The target is a thioredoxin-dependent peroxiredoxin from Ignavibacteriales.

Target sequence: MKTKFLLLTLYLIISGFIMAQHKNTVANSAEEVCPIKIGSEIPDVIIHALEGNEISIRKVIDGRKSIIIFYRGGWCPYCNLHLSELQSIEDDLLKLGYKLIALSMDKPEKLFRSLEKNHLKYELYSDSKANASEEFGVAFKVGDEYVNKLKGFNMDIEAESGERHHILPVPSVFLVDEKGVIKFEYVNPDYKERISGKLLLEVAKQY

Starting minibinder sequence: MSDYDEVVDEAREIFERHRDALRRGDYAAARPELRRLAAKIRELQGPKFNHKSYFALLYYDMFGDDLSEFFDDLDD

Predicted structure:
């Protein structure tokens, strides 16, 4: 009986330890994020397709050089403006051989609205569980005061994600080669600032 | 300069120019400028773009003030 109690106690301690390590990848603010470094291979994380099914980000990339865009969600008007601008260079990026994917905290059901709103042709995936945002080192916790203020603007991040974690990605762009290695990144804690389509295209030409 | 940057910069400039009046509840000078910018954004994004939420969020992010009632009535 004492041996069973000891093993159960050890199991609970180990489980708590694992949870604490996972939590340490979510920054307390956008300014404190610590993105994975250029030269790293992208992590193999589970994201969700439009239909809601799980898929590995590496399977989505499928050995192609890729541009991975993190944005907050289709509820965010800055994101909508920026995604529309990036559409203007989409064909040029495709001609250079890039696969284009965009990840947000939106649950799969909400992604369809972003496609219609912005007339996007590139692929949208849900990172509502924050798997990719955490492993890429761009995830941060939004403060309760700001969450409540967003609700006052009809921007309910709990409803949009289907989650209560209050995690958002810092808007960012990762350029990844055919081996899954990060060659370039743009991560700006000020979510109103985004890489221009012109700059992204010029960078993409280098790889 | 991208269309995105131009819209963001123009909105910031309008809000900076009119900040004192807007804080007093005097919307007369800013309203036509914001209506013009909203029309510009709708031309780029389509008629369903929610410029009211965009302006409310940007203004709050710049100044910490909630002017959502003004922005809700912007086109009235």
């Amino acid at each position: 009986m004492k041996t069973k109690f000891l093993l159960l106690t050890l199991y609970l301690i180990i489980s708590g330890f694992i949870m604490a390590q996972h939590k340490n990848t979510v920054a307390n603010s956008a300014e404190e994020v610590c993105p994975i470094k250029i030269g790293s291979e992208i992590p193999d994380v589970i994201i969700h397709a439009l239909e809601g099914n799980e898929i590995s980000i590496r399977k989505v990339i499928d050995g192609r050089k890729s541009i991975i865009i993190f944005y907050r969600g289709g509820w965010c008007p800055y994101c909508n403006l920026h995604l529309s601008e990036l559409q203007s260079i989409e064909d040029d990026l495709l001609k250079l051989g890039y696969k284009l994917i965009a990840l947000s905290m939106d649950k799969p059901e909400k992604l369809f609205r972003s496609l219609e709103k912005n007339h996007l042709k590139y692929e949208l995936y849900s990172d509502s569980k924050a798997n990719a945002s955490e492993e890429f080192g761009v995830a941060f916790k939004v403060g309760d005061e700001y969450v409540n203020k967003l609700k006052g603007f009809n921007m309910d991040i709990e409803a949009e994600s289907g989650e209560r974690h209050h995690i958002l990605p810092v808007p960012s762009v990762f350029l990844v080669d055919e081996k899954g290695v990060i060659k370039f990144e743009y991560v700006n804690p000020d979510y109103k600032e985004r890489i221009s389509g012109k700059l992204l295209l010029e960078v993409a030409k280098q790889y | 300069m991208s269309d995105y940057d131009e819209v963001v910069d123009e909105a910031r400039e309008i809000f900076e120019r009119h900040r004192d009046a807007l804080r007093r509840g005097d919307y007369a000078a800013a309203r036509p400028e914001l209506r013009r910018l909203a029309a510009k954004i709708r031309e780029l994004q389509g008629p369903k773009f929610n410029h009211k939420s965009y302006f409310a969020l940007l203004y709050y992010d710049m100044f910490g003030d909630d002017l959502s009632e003004f922005f809700d009535d912007l086109d009235d």

All structures and binding effects here are computed predictions, which only experiments could confirm.

## Step 1: Arg12Tyr

The Arg12Tyr variant will presumably bind on par with the starting design. In the binder's first helix, Arg12 forms a salt bridge with target Glu193 but also sits near the positive charge of target Lys192. Tyrosine makes no lasting contact, so an attraction and a repulsion may disappear together. The starting design remains the incumbent, the best so far.

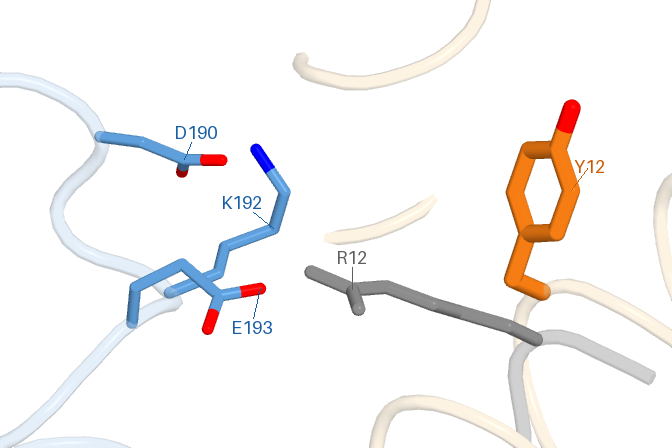
Arg12Tyr beside target Asp190, Lys192 and Glu193, with the old side chain gray, the new one orange and target residues blue. In every panel, a dashed line is a polar contact in that particular model; only those that persist from model to model count as bonds in the text.

## Step 2: Gln45Met

Checked in silico, Gln45Met looks like a major upgrade. Gln45, in the binder's second helix, lies against target Leu81 and hydrogen-bonds to target Ser84. Methionine gives up that bond but touches both residues, and its nonpolar chain probably makes a better neighbor for the leucine. This variant becomes the incumbent.

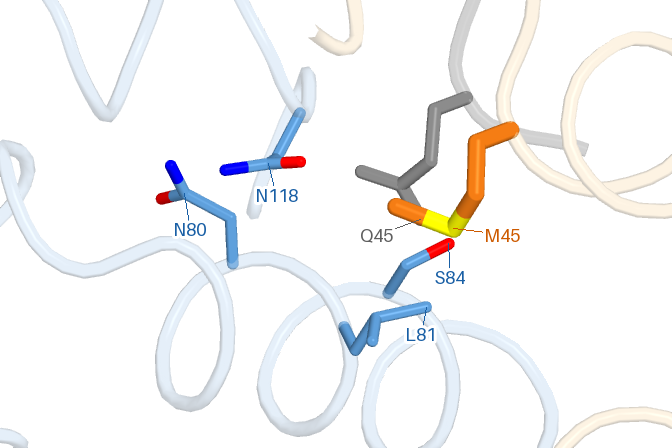
Gln45Met with target Asn80, Leu81, Ser84 and Asn118.

## Step 3: Ser53Arg, Tyr54Val and Asp66Tyr

The variant with Ser53Arg, Tyr54Val and Asp66Tyr is predicted to be a far weaker binder than the incumbent. It cannot be placed reliably on the target, leaving only the old contacts as clues. Valine may be too small to cover target Pro77, Tyr78 and Leu81 as Tyr54 does, and tyrosine cannot keep Asp66's salt bridge to target Lys149. All three are dropped.

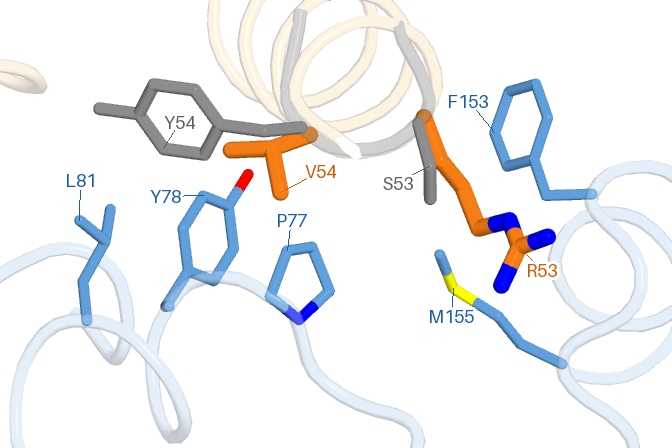
Ser53Arg and Tyr54Val, overlaid on the earlier pose, with target Pro77, Tyr78, Leu81, Phe153 and Met155.

## Step 4: Leu58Met

When it comes to Leu58Met, predicted binding gets much worse. In the binder's third helix, Leu58 rests against target Tyr78 and Lys192, and its backbone hydrogen-bonds to that tyrosine. Methionine keeps only the packing against the tyrosine, which may explain the decline. The incumbent stands.

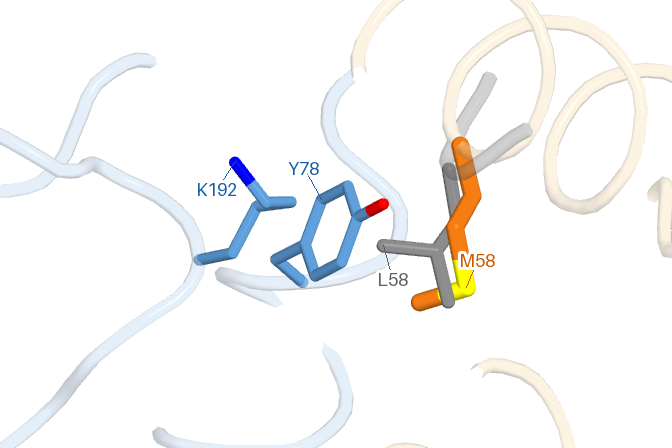
Leu58Met next to target Tyr78 and Lys192.

## Step 5: Tyr54Phe, Leu58Met and Glu69Asp

After Tyr54Phe, Leu58Met and Glu69Asp, the modelled interface is plausibly more stable. Phe54 still covers target Pro77, Tyr78 and Leu81, and its backbone gains a hydrogen bond to that tyrosine. Met58 now reaches both target Tyr78 and Lys192, while binder position 69 stays out of contact.

All three are carried forward. None can be credited alone, but the contrast with step 4 suggests that the effect of Met58 depends on its neighbors.

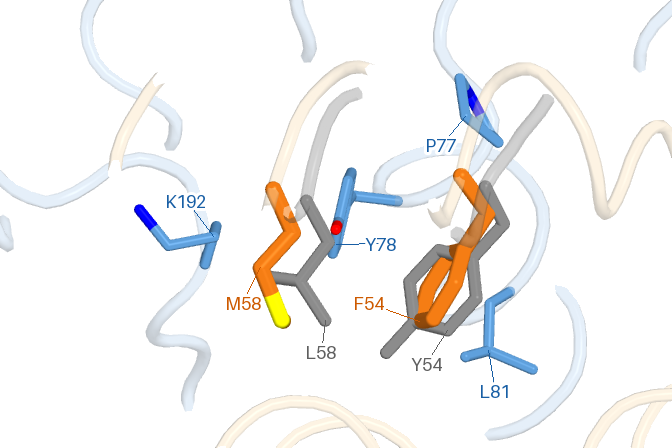
Tyr54Phe and Leu58Met with target Pro77, Tyr78, Leu81 and Lys192.

## Step 6: Arg36Ala

With Arg36Ala, the binder's predicted affinity is preserved. Neither side chain at this second-helix position engages the target steadily, which likely explains why losing a long, charged group matters so little. The incumbent keeps its arginine.

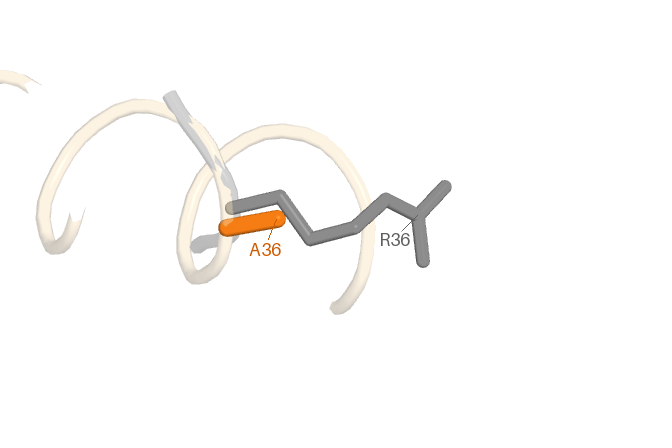
Arg36Ala, with no target residue near enough to draw.

## Step 7: Asp5Ala, Asp26Glu and Met45Leu

The variant with Asp5Ala, Asp26Glu and Met45Leu will presumably bind far more weakly than the incumbent. Met45 touches target Asn80, Leu81 and Ser84, whereas the shorter, branched leucine misses the asparagine. Ala5 removes a negative charge near target Glu193, which ought to help, and binder position 26 makes no stable contact. Poorer packing at 45 is a possible cause, though it is not isolated. The set is discarded.

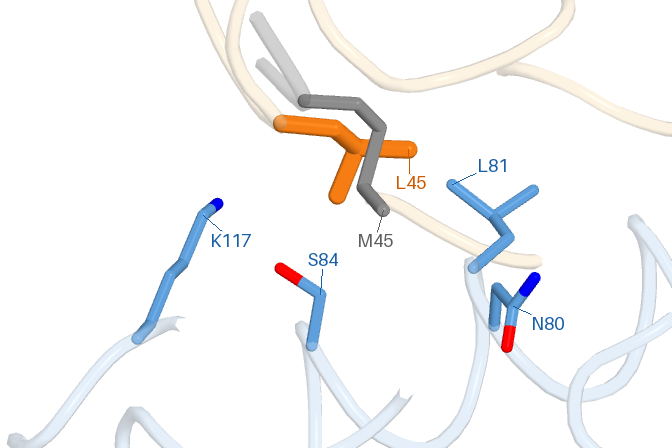
Met45Leu among target Asn80, Leu81, Ser84 and Lys117.

## Step 8: Asp61Gln

Tested computationally, Asp61Gln looks like a severe downgrade. From the binder's third helix, Asp61 hydrogen-bonds to target Tyr146 and Tyr191 and nestles against both. Glutamine, longer and neutral, holds only target Tyr191. A short carboxylate seems well suited to accepting bonds from both hydroxyls, and Asp61 stays.

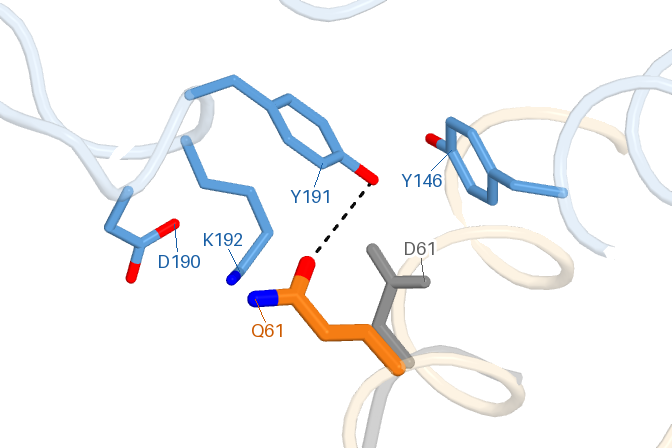
Asp61Gln with target Tyr146, Asp190, Tyr191 and Lys192.

## Step 9: Ser2Glu and Asn50Phe

The variant with Ser2Glu and Asn50Phe is modelled as a weaker binder than the incumbent. Ser2 hydrogen-bonds to target Glu85, while glutamate loses that bond and may be repelled by the matching charge. In a binder loop, Asn50 only grazes target Pro77, and phenylalanine finds no steady partner. Neither replacement is kept.

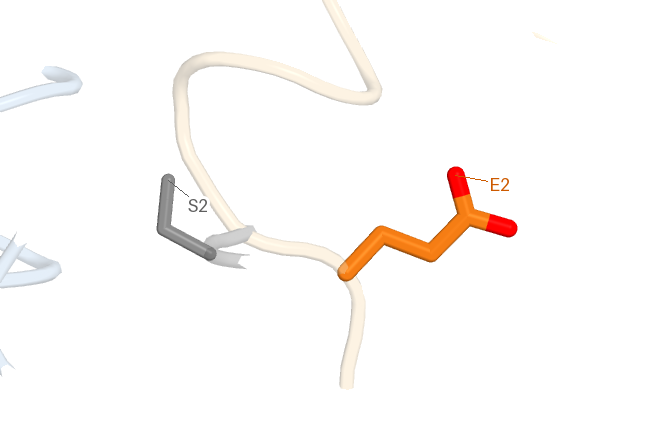
Ser2Glu, with the old binder overlaid on the new pose and no target residue near enough to draw.

## Step 10: Asp5Lys and Phe49Tyr

With Asp5Lys and Phe49Tyr, computed binding gets better. Lys5 only brushes target Glu193, but it replaces a like charge with an opposite one. Where the binder's Phe49 simply leans on target Pro77, Tyr49 also hydrogen-bonds to that proline's backbone and reaches target Leu81. Elsewhere, binder Asp61 gains a salt bridge to target Lys192. Either replacement could be responsible, and both enter the incumbent.

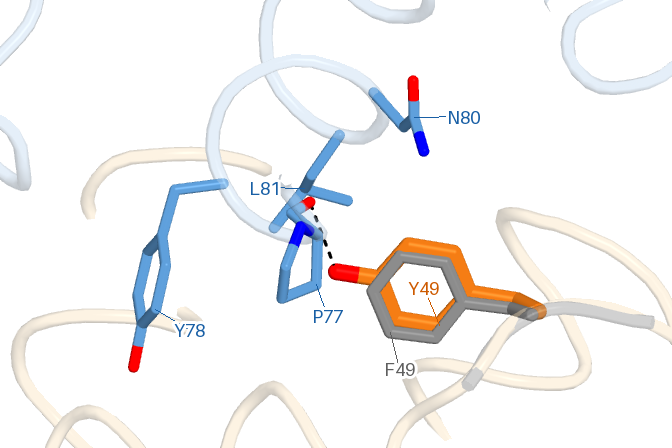
Phe49Tyr beside target Pro77, Tyr78, Asn80 and Leu81.

## Step 11: Asp3Leu, Lys5Asp and Leu44Lys

After Asp3Leu, Lys5Asp and Leu44Lys, the predicted interface is much less stable. Asp3's backbone hydrogen bond to target Glu85 gives way to a glancing contact. Asp5 returns an acid to the helix facing target Glu193, though without steady contact. Binder position 44 engages the target in neither form, so any harm from lysine may act through the binder's own fold. The incumbent is unchanged.

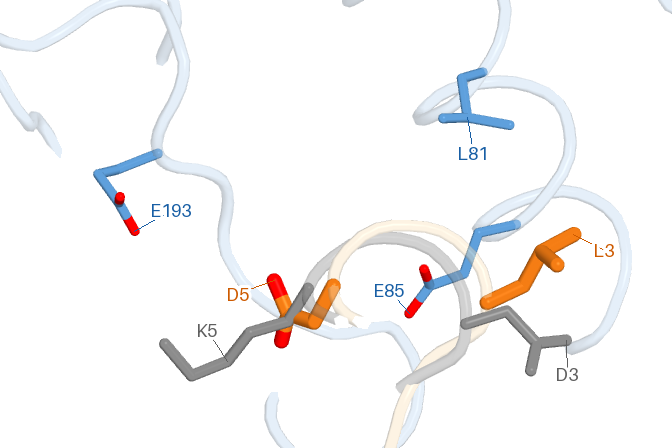
Asp3Leu and Lys5Asp with target Leu81, Glu85 and Glu193.

## Step 12: Ala56Ile and Asp61Asn

Where Ala56Ile and Asp61Asn are made, expected affinity falls sharply. Ile56 meets target Phe153 as alanine does. Asn61 keeps the hydrogen bond to target Tyr191 but loses the one to target Tyr146, along with the salt bridge to target Lys192, and the binder shifts position. This fits a need for charge at 61, although isoleucine's bulk may contribute. Both are dropped.

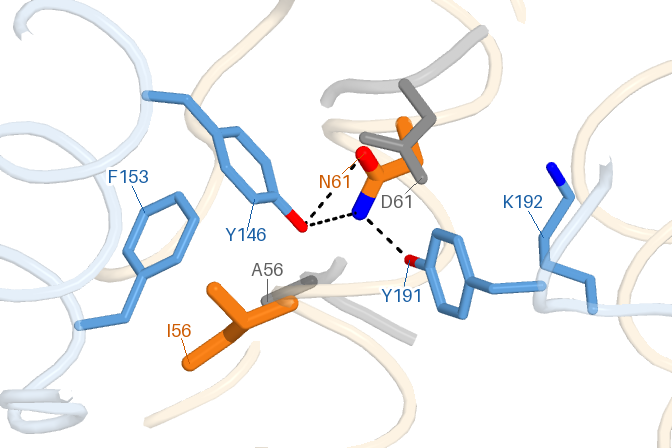
Asp61Asn and Ala56Ile with target Tyr146, Phe153, Tyr191 and Lys192.

## Step 13: Lys48Asp and Tyr49Phe

The variant with Lys48Asp and Tyr49Phe will presumably bind about as well as the incumbent. Asp48 only skims target Lys117. Phe49 loses the hydrogen bond but still covers target Pro77 and Leu81, suggesting that the ring matters more than the hydroxyl, unless Asp48 compensates. The incumbent stays.

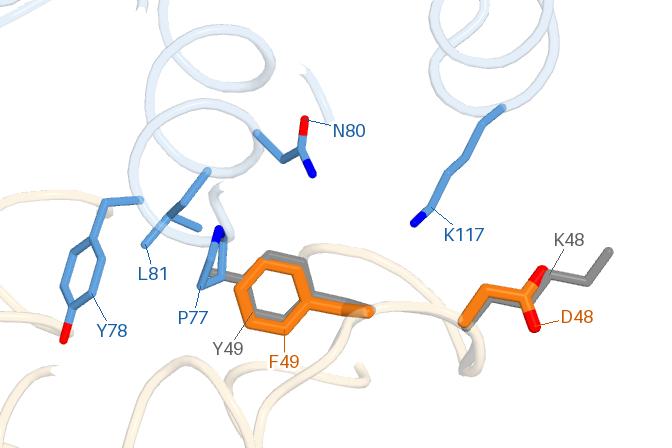
Tyr49Phe and Lys48Asp with target Pro77, Tyr78, Asn80, Leu81 and Lys117.

## Step 14: Ala56Trp, Met58Glu and Tyr60Gln

In silico, the combination of Ala56Trp, Met58Glu and Tyr60Gln looks like a large downgrade. No trustworthy bound arrangement emerges, so explanations are tentative. Tryptophan may crowd target Phe153, glutamate puts a charge where methionine lies against target Tyr78, and glutamine removes a ring that spans target Tyr146, Lys149 and Phe153. None is carried forward.

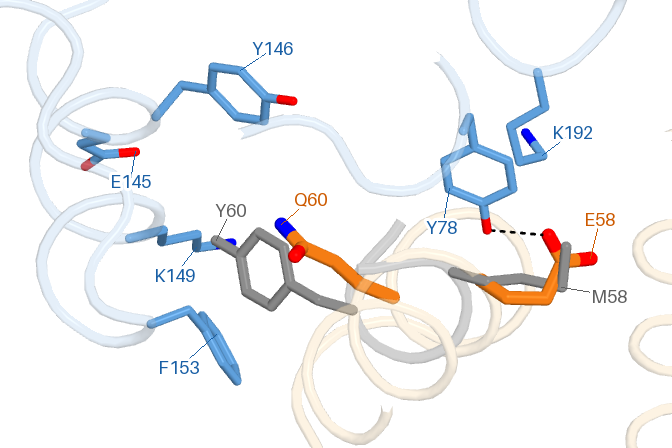
Met58Glu and Tyr60Gln with target Tyr78, Tyr146, Lys149, Phe153 and Lys192.

## Step 15: Lys5Glu, Tyr49Phe and Met58Gln

The variant with Lys5Glu, Tyr49Phe and Met58Gln is predicted to be a weaker binder than the incumbent. Polar Gln58 hardly reaches methionine's partners, target Tyr78 and Lys192. Glu5 touches target Ser196, and Phe49 retains only its packing against target Pro77. Since Phe49 is tolerated in step 13, looser packing at 58 or the charge reversal at 5 seems the likelier cause. The set is dropped.

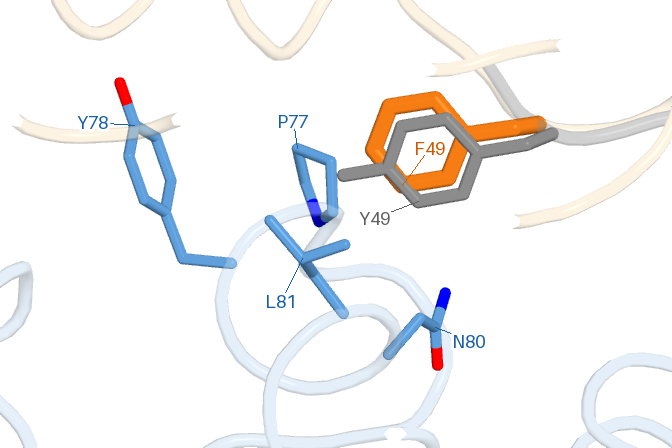
Tyr49Phe near target Pro77, Tyr78, Asn80 and Leu81.

## Step 16: Val8Ile and Leu57His

When it comes to Val8Ile and Leu57His, modelled binding gets far worse. Ile8 preserves valine's contact with target Tyr78. Leu57 sits among target Tyr78, Phe153 and Met155, and histidine loses the phenylalanine while gaining a hydrogen bond to target Tyr146. Binder Asp61 meanwhile loses its own bond to that residue, plus its salt bridge. A polar ring probably suits this greasy patch poorly, and the incumbent stands.

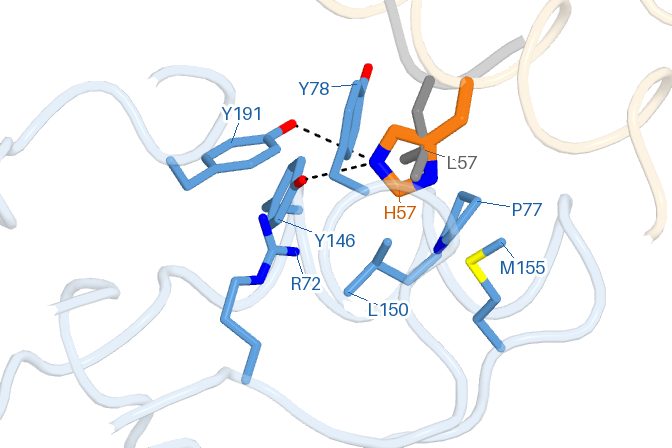
Leu57His among target Pro77, Tyr78, Tyr146, Leu150, Met155 and Tyr191.

## Step 17: Asp3Leu, Tyr60Phe and Asp61Glu

After Asp3Leu, Tyr60Phe and Asp61Glu, the computed interface is plausibly less stable. Phe60 keeps tyrosine's partners, but Leu3 again loses the backbone bond to target Glu85. Glu61 hydrogen-bonds to target Tyr146 while giving up the bond to target Tyr191 and the salt bridge to target Lys192. Length may therefore matter at 61 as well as charge, though this step cannot separate the replacements. None is kept.

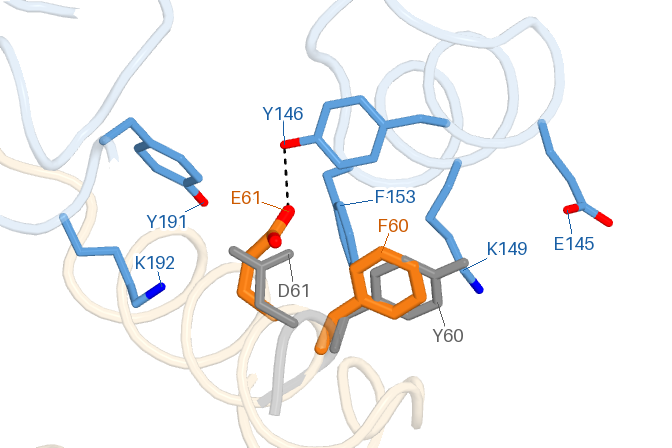
Asp61Glu and Tyr60Phe with target Tyr146, Lys149, Phe153, Tyr191 and Lys192.

## What the predictions favor

The best design is the incumbent from step 10, predicted to bind far better than the start. It carries Asp5Lys, Gln45Met, Phe49Tyr, Tyr54Phe, Leu58Met and Glu69Asp.

Final sequence: MSDYKEVVDEAREIFERHRDALRRGDYAAARPELRRLAAKIRELMGPKYNHKSFFALMYYDMFGDDLSDFFDDLDD

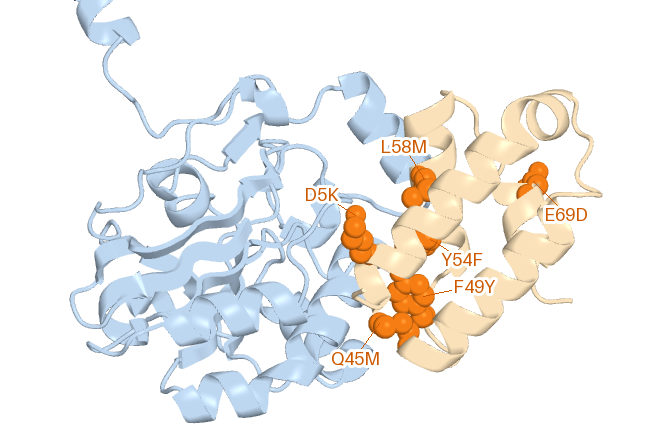
The final complex, with the target pale blue, the binder pale orange and side chains that differ from the start as orange spheres.

The predictions favor nonpolar cover over target Pro77, Tyr78 and Leu81. The binder supplies it with aromatic rings at 4, 49 and 54, methionine at 45, and leucine or methionine at 58, depending on the neighbors. Binder Leu57, a small Ala56 and a ring at 60 extend that cover to target Phe153.

Among polar contacts, the clearest preference is for aspartate at binder position 61, linking target Tyr146, Tyr191 and Lys192. The favored design also pairs binder Ser2 with target Glu85 and binder Asp66 with target Lys149, and has lysine in place of an acid at 5.

Much of the evidence comes from combined replacements, but it argues against polar side chains at binder positions 57 and 58, removing the rings at 54 and 60, and lengthening or neutralizing Asp61.